Biochemist: A methionine sits between a serine and an isoleucine at this site on our target, a nucleotidyltransferase domain-containing protein from uncultured Fretibacterium sp.

The target sequence is: MKKLWDDPSDTLGAGGVPMIMEKNPMGSDTSRKAIGEFVRRLRGAEGDNLLRVVLFGSLARGEAREDSDVDVFVLLKEYDRTGAEKAAIKDRIFAIASAVEDLNDRKVYISPLIRSEATYMKNRRASMIYYDIADEGILLYEKDA

The starting design, a 63-residue minibinder, is: MSYRDRSSAELDELEAAAQRLSGRDRERFLEIIERLRNGEPVSDEDIEYYLYKLQRAIRRERQ

In silico complex, binder last:
Amino acid sequence: MKKLWDDPSDTLGAGGVPMIMEKNPMGSDTSRKAIGEFVRRLRGAEGDNLLRVVLFGSLARGEAREDSDVDVFVLLKEYDRTGAEKAAIKDRIFAIASAVEDLNDRKVYISPLIRSEATYMKNRRASMIYYDIADEGILLYEKDA
Amino acid sequence: MSYRDRSSAELDELEAAAQRLSGRDRERFLEIIERLRNGEPVSDEDIEYYLYKLQRAIRRERQ
């Protein structure tokens, strides 16, 4: 997974993405702000359960349009041991995404892909989406990094 | 029913719906549909992910 550590831009933490799409105004600045806030709230809500957050999709590839989703892979220690646990965690994370979208006047759309570590490790070699995340992903957060 | 049991007509509907996706997402979903037509392996996680993306695109158009 690719890491970008020394982006001086703003709230994306220790890493960041160089502006690949020249002169991408509100959408690029809005997306960076939204990503930072999402990660910040997610760390607060999930604590030690949060293992990794990876930006992927068109934003990570530098191909984003104004209406592109912010695609975010959220890796948790525990997520789907029971249906009730899965529903509760999913609802909580999607509520965070919705709150951050509201803070940005719904000009950004956050699309979390939530997986437990166990499910990810079991399926990581069988699913195109995990290969795409591994190839293009930009690490936003990693526990104990 | 599993996605592997879809009829040709159902796959045609999914292919038409894939036009609501753009860029790499459209390409990936069209690839999935073609594999399903050919009886080739496709993970359930990939199918579920791109159906989710399709739902997001539809909701955005309605908003």

Structural biologist: Every structure and binding outcome here is predicted, and none is measured. Each round mutates the running best, initially the starting design, and is judged against it.

Biochemist: We begin with R24E+D46N. What do those binder residues touch?

Structural biologist: R24, on helix 2, forms salt bridges with the target's D132 and E136 and rests against its R61. D46, on helix 3, touches target S127 and M128 and hydrogen-bonds to the backbone of M128 and I129. Predicted affinity is far lower for the double mutant. The binder cannot be placed reliably, so there are no new contacts to interpret. Charge reversal near the target's acids may hurt, but neither mutation is isolated.

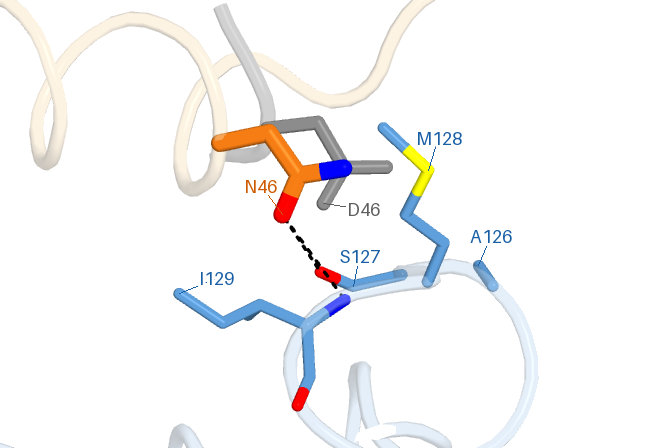
D46N, old side chain gray and new orange, with target S127, M128 and I129 in blue. Each close-up shows one of several predicted models, with close polar atoms joined by dashes; a bond that most other predictions lack is treated as absent in the text.

Biochemist: What about E45L?

Structural biologist: E45, on helix 3, pairs with the target's R115 and hydrogen-bonds to its N123, S127 and Y130. Leucine is expected to reduce affinity. It lies against R115 and Y130, but nonpolar contact probably cannot replace that polar network.

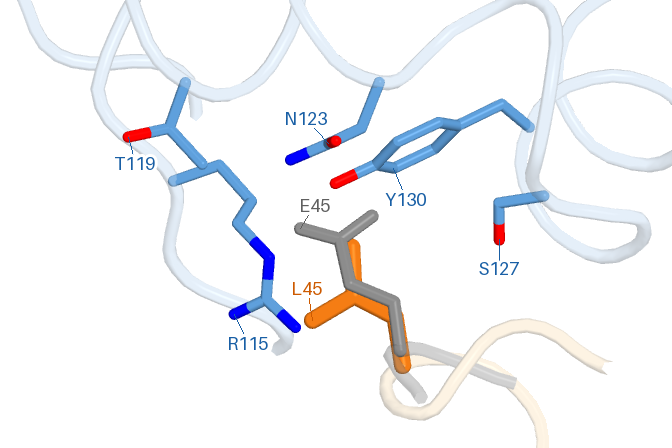
E45L with target R115, N123, S127 and Y130.

Biochemist: And R24V, at the arginine that pairs with target D132 and E136?

Structural biologist: Predicted affinity is lower. Valine touches the target's S58 and R61 but makes neither salt bridge. That loss seems to outweigh any relief from removing a positive charge beside R61.

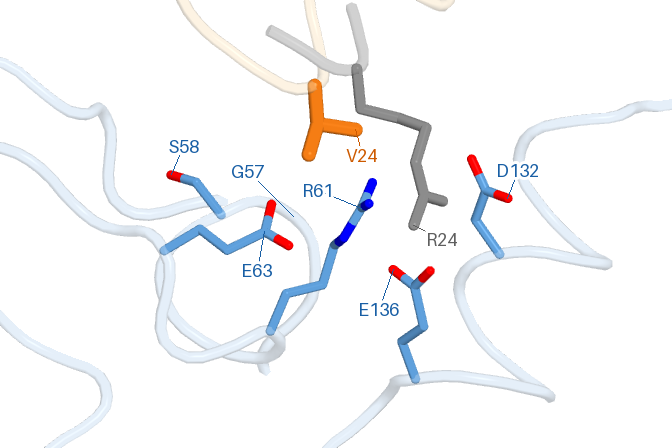
R24V with target S58, R61, D132 and E136.

Biochemist: How does K53D fare?

Structural biologist: K53, on helix 3, bridges the target's D69 and D71. The mutation is expected to reduce affinity. Aspartate finds no lasting contact, plausibly because those acids repel it, and binder R56 loses its bonds to target E101 and the I110 backbone.

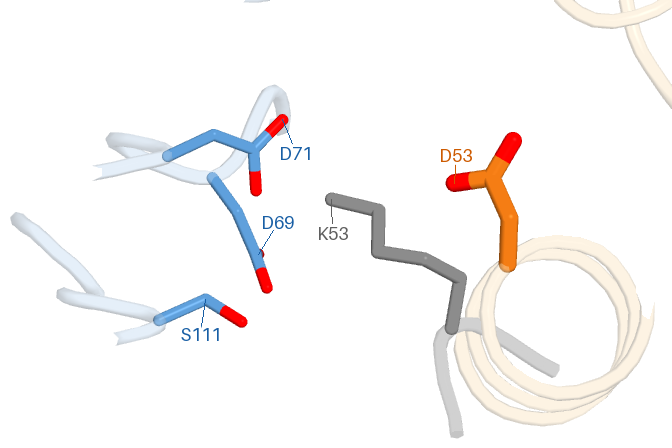
K53D with target D69, D71 and S111.

Biochemist: The next round is E45L+Y49F.

Structural biologist: E45 holds the polar network around target R115, while Y49, a helical turn along, sits against the target's F56, L113 and I129. The pair has lower predicted affinity. Phenylalanine keeps those neighbours, and leucine meets target L113, R115 and Y130. E45L alone already loses, so this says little about the tyrosine's hydroxyl.

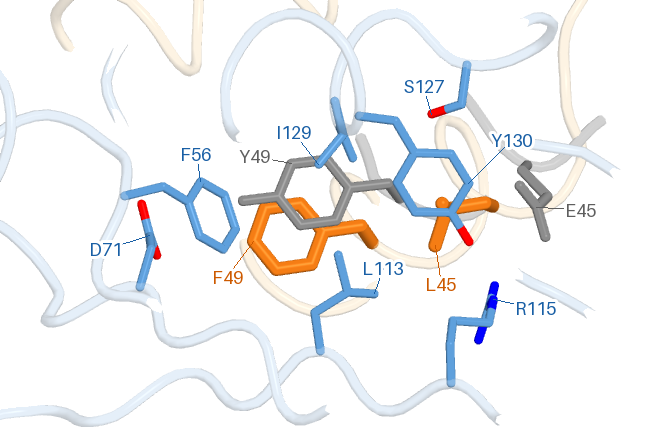
E45L+Y49F with target F56, L113, R115, I129 and Y130.

Biochemist: What happens with R28L?

Structural biologist: R28, on helix 2, lies along the target's M128 and forms a salt bridge with its D132. Predicted affinity is much lower with leucine. Contact with M128 survives, but the bridge goes, as do those from binder R24 to target E136 and binder E45 to target R115. The cost may therefore spread beyond one position.

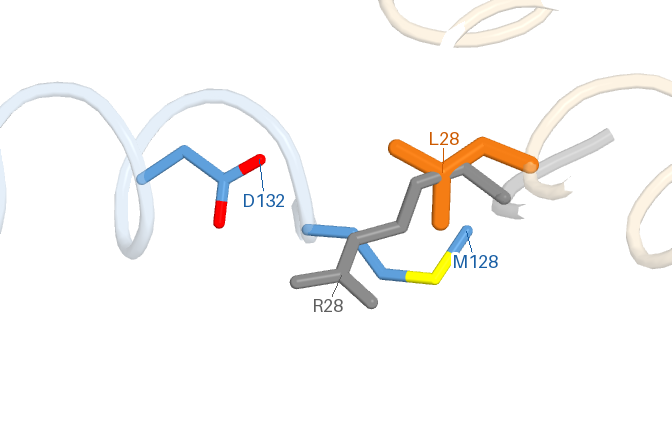
R28L with target M128 and D132.

Biochemist: And F29L+E31M, also on helix 2?

Structural biologist: F29 has no stable contact with the target, and E31 only grazes its M128. Predicted affinity is higher, and this becomes the running best. M31 now settles against M128, while L29 still has no steady partner. Extra hydrophobic cover for the target's methionine is a plausible reason, though the mutations come together and neither can take sole credit.

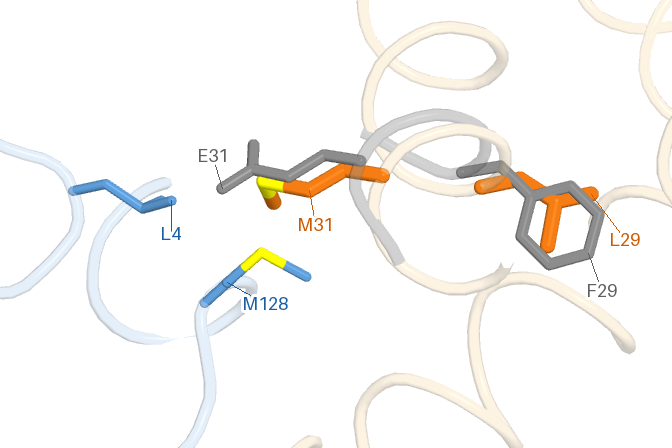
F29L+E31M with target L4 and M128.

Biochemist: With those carried forward, what does E45L do?

Structural biologist: The glutamate still bonds to target R115, N123, S127 and Y130, and replacing it is expected to reduce affinity sharply. Leucine touches target L113, R115, S127 and Y130 without those bonds. Their loss is the likely cause, though the contacts don't clearly explain the larger penalty here.

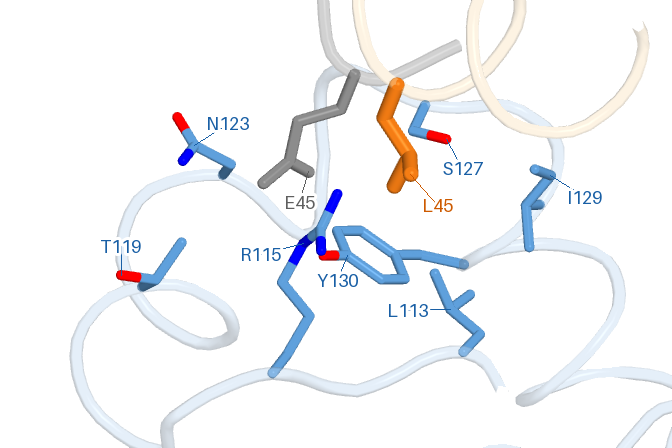
E45L with target L113, R115, S127 and Y130.

Biochemist: How about S22H+E45L?

Structural biologist: S22 is in a binder loop with no regular target partner, and E45 has its usual network. Together the mutations give lower predicted affinity. Histidine touches and hydrogen-bonds to the target's R65, and leucine meets its S127 and Y130. The new bond apparently cannot make up for the missing glutamate.

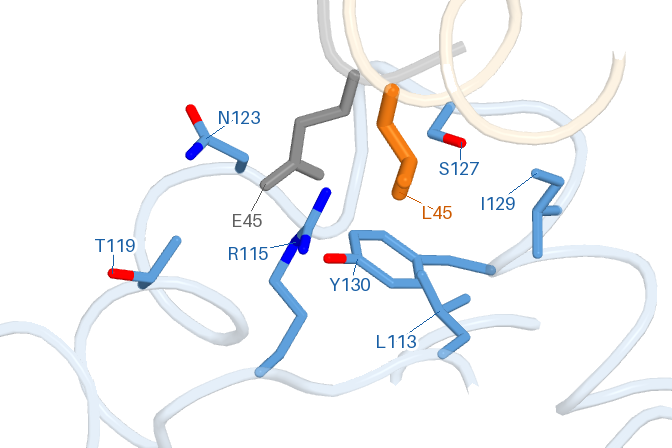
E45L with target R115, N123, S127 and Y130.

Biochemist: And S22H alone, at that unengaged loop serine?

Structural biologist: Predicted affinity is about the same, so the running best keeps serine. Histidine leans on target R65, this time without a hydrogen bond, and that contact seems to add little.

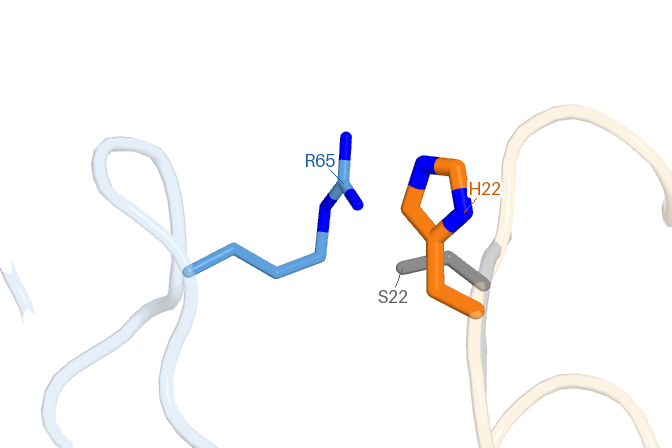
S22H with target R65.

Biochemist: What of Y50S+R60E, on helix 3?

Structural biologist: Y50 just brushes the target's I129 and D132. R60 pairs with target D69, hydrogen-bonds to the D67 backbone and rests on Y109. This combination is expected to reduce affinity greatly. Serine holds no contact, and glutamate keeps only Y109. Putting an acid beside an acidic loop probably hurts, but losing the tyrosine ring may contribute too.

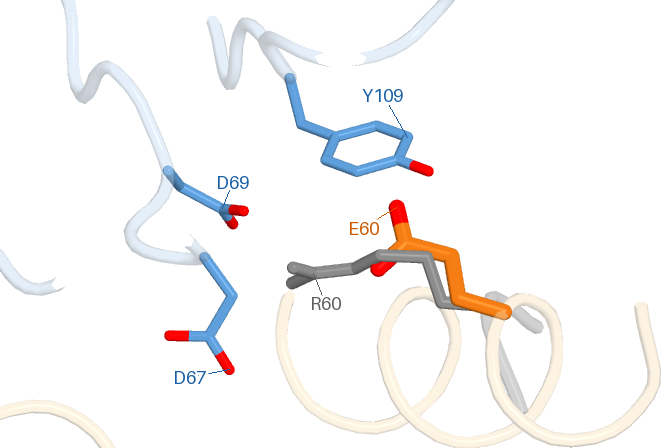
R60E with target D67, D69 and Y109.

Biochemist: Then comes R24K, at the arginine bridging target D132 and E136.

Structural biologist: Lysine gives lower predicted affinity. It retains both salt bridges and the contact with target R61, so the contacts don't explain the difference.

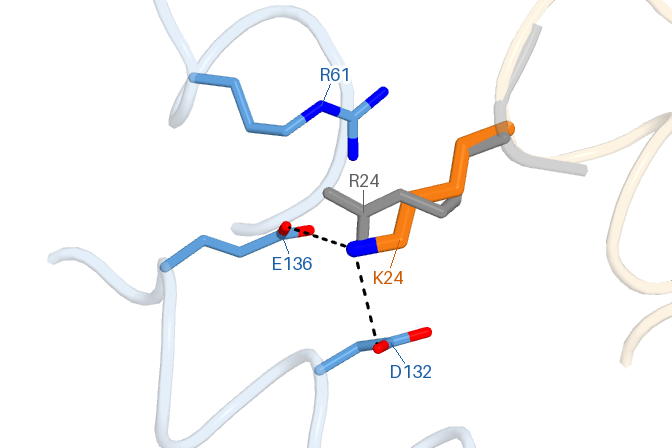
R24K with target R61, D132 and E136.

Biochemist: What about Y49W, where tyrosine meets target F56, L113 and I129?

Structural biologist: It is expected to enhance affinity and joins F29L+E31M in the running best. Tryptophan keeps those partners and also reaches the target's D71, S111 and P112. Its larger ring probably fills this partly hydrophobic surface more completely, although binder R60 loses its bond to the target's D67 backbone.

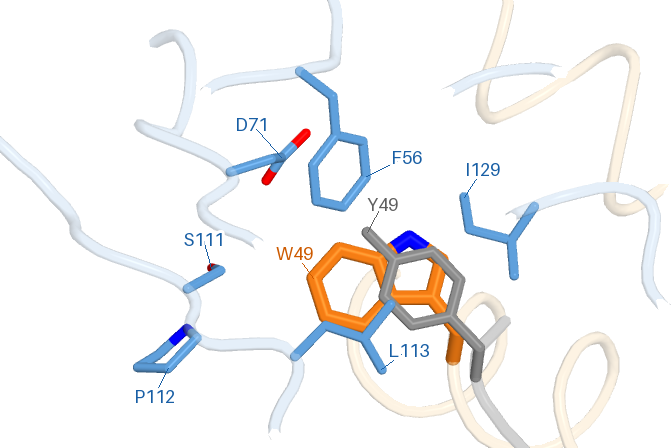
Y49W with target F56, D71, S111, P112, L113 and I129.

Biochemist: And Q55A?

Structural biologist: Q55 is on helix 3 but makes no persistent target contact. Predicted affinity is essentially unchanged, and glutamine stays. Alanine makes none either, suggesting that this side chain matters little to the interface.

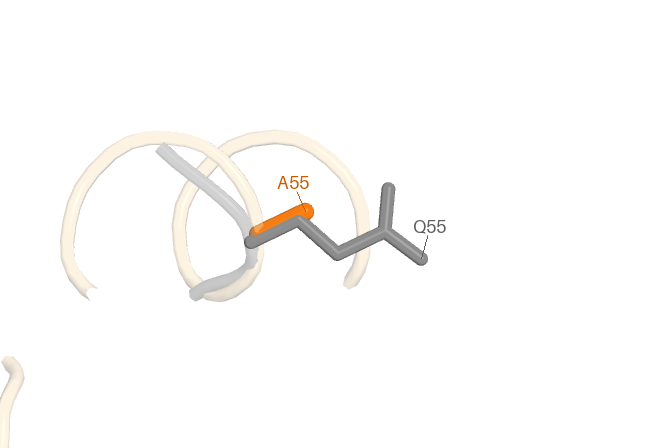
Q55A, with no target residue near enough to draw.

Biochemist: How does R24K+E45L compare?

Structural biologist: R24 pairs with target D132 and E136, and E45 bonds to target R115, N123, S127 and Y130. Predicted affinity comes out lower. Lysine keeps the D132 bridge but loses E136, while leucine lies against target L113, S127 and Y130. Lost polar bonds at either position could be responsible.

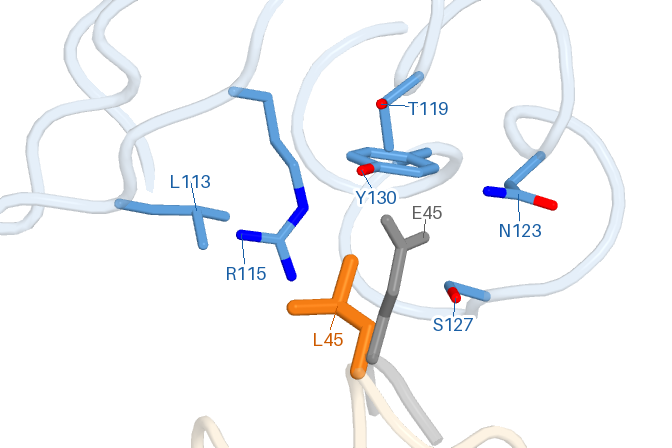
E45L with target L113, R115, S127 and Y130.

Biochemist: What does Y52E+K53A do?

Structural biologist: On helix 3, Y52 rests against the target's F94 and S111, and K53 pairs with its D69 and D71. The mutations are expected to reduce affinity. Neither new side chain keeps a contact, and binder R56 shifts from target E101 and I110 to D69 and S111. Both ring and charge may matter, but this round cannot separate them.

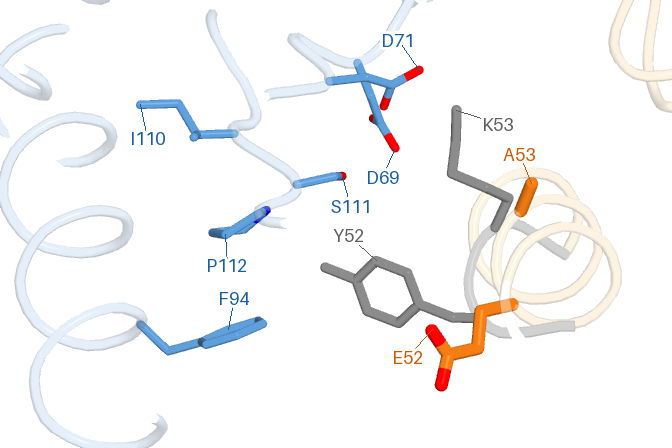
Y52E+K53A with target D69, D71, F94 and S111.

Biochemist: And E45L alone, now that the binder has W49?

Structural biologist: Here E45 lies against target R115 as well as making its usual bonds. Predicted affinity is lower with leucine, which touches target L113, S127 and Y130. Again, packing appears a poor trade for the salt bridge and hydrogen bonds.

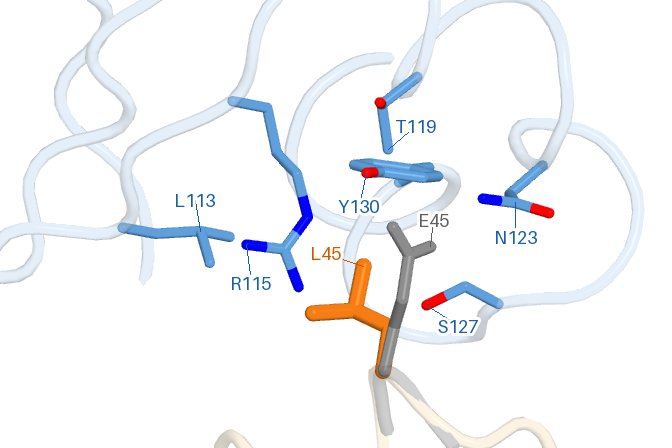
E45L with target L113, R115, N123, S127 and Y130.

Biochemist: What about D46N by itself?

Structural biologist: D46 hydrogen-bonds to the target backbone at M128 and I129. Asparagine is expected to reduce affinity. It still touches target S127 and M128 but keeps only the I129 bond, and binder I32 loses contact with M128. A carboxylate probably suits these backbone amides at the start of a helix better, since it is negative and both oxygens accept hydrogen bonds.

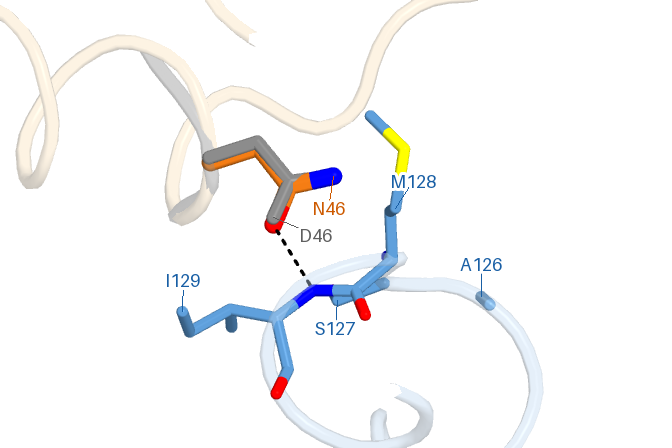
D46N with target S127, M128 and I129.

Biochemist: And R28L on this running best, where the arginine meets target M128 and D132?

Structural biologist: Predicted affinity is lower. Leucine stays against M128, but the D132 bridge disappears, and binder R24 again loses target E136. This position seems to need charge as well as bulk.

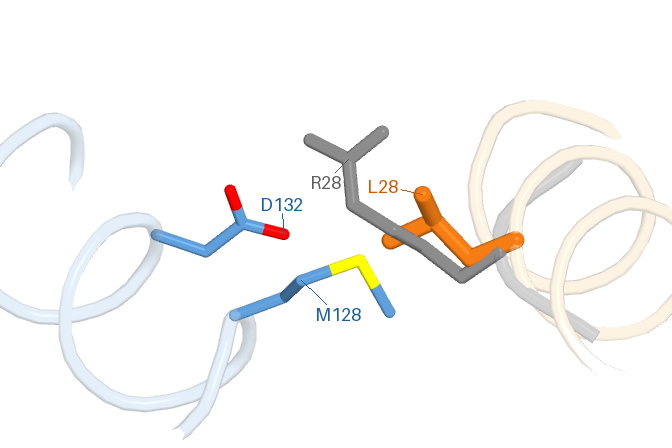
R28L with target M128 and D132.

Biochemist: Which design is best overall?

Structural biologist: The one carrying F29L+E31M+Y49W, which has higher predicted affinity than the start and a confidently modelled interface. Its sequence is: MSYRDRSSAELDELEAAAQRLSGRDRERLLMIIERLRNGEPVSDEDIEWYLYKLQRAIRRERQ

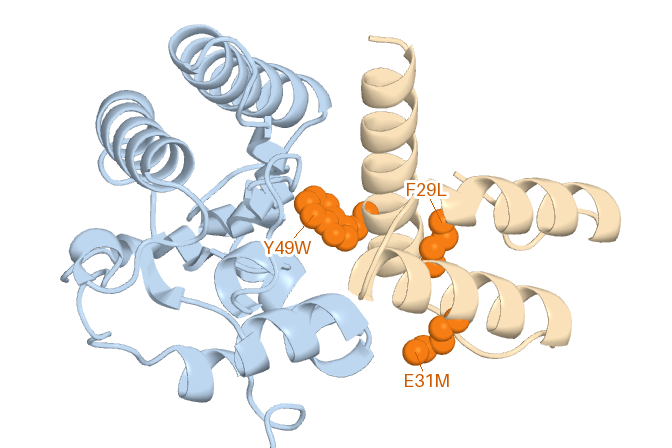
The final complex, target pale blue and binder pale orange, with the side chains from F29L+E31M+Y49W as orange spheres.

Biochemist: So what does this target want from a binder?

Structural biologist: The predictions favor hydrophobic contact surrounded by matched charges. Binder position 49 prefers a large aromatic, tryptophan, against target F56, L113 and I129. Binder M31 and I32 cover target M128, and binder Y52 meets target F94, though none of these three is tested alone.

On the binder's helix 3, they favor E45 for the polar cluster around target R115, D46 for the target backbone at M128 and I129, and K53 for target D69 and D71. Binder R56 and R60 add salt bridges to target E101 and D69, with less direct evidence of their worth. On helix 2, arginines at 24 and 28 suit the acidic patch of target D132 and E136.

Avoid placing acids opposite the target's acids or trading salt bridges for nonpolar contact. Even conservative swaps such as R24K and D46N lower predicted affinity, while S22H and Q55A, away from the main contacts, change it little.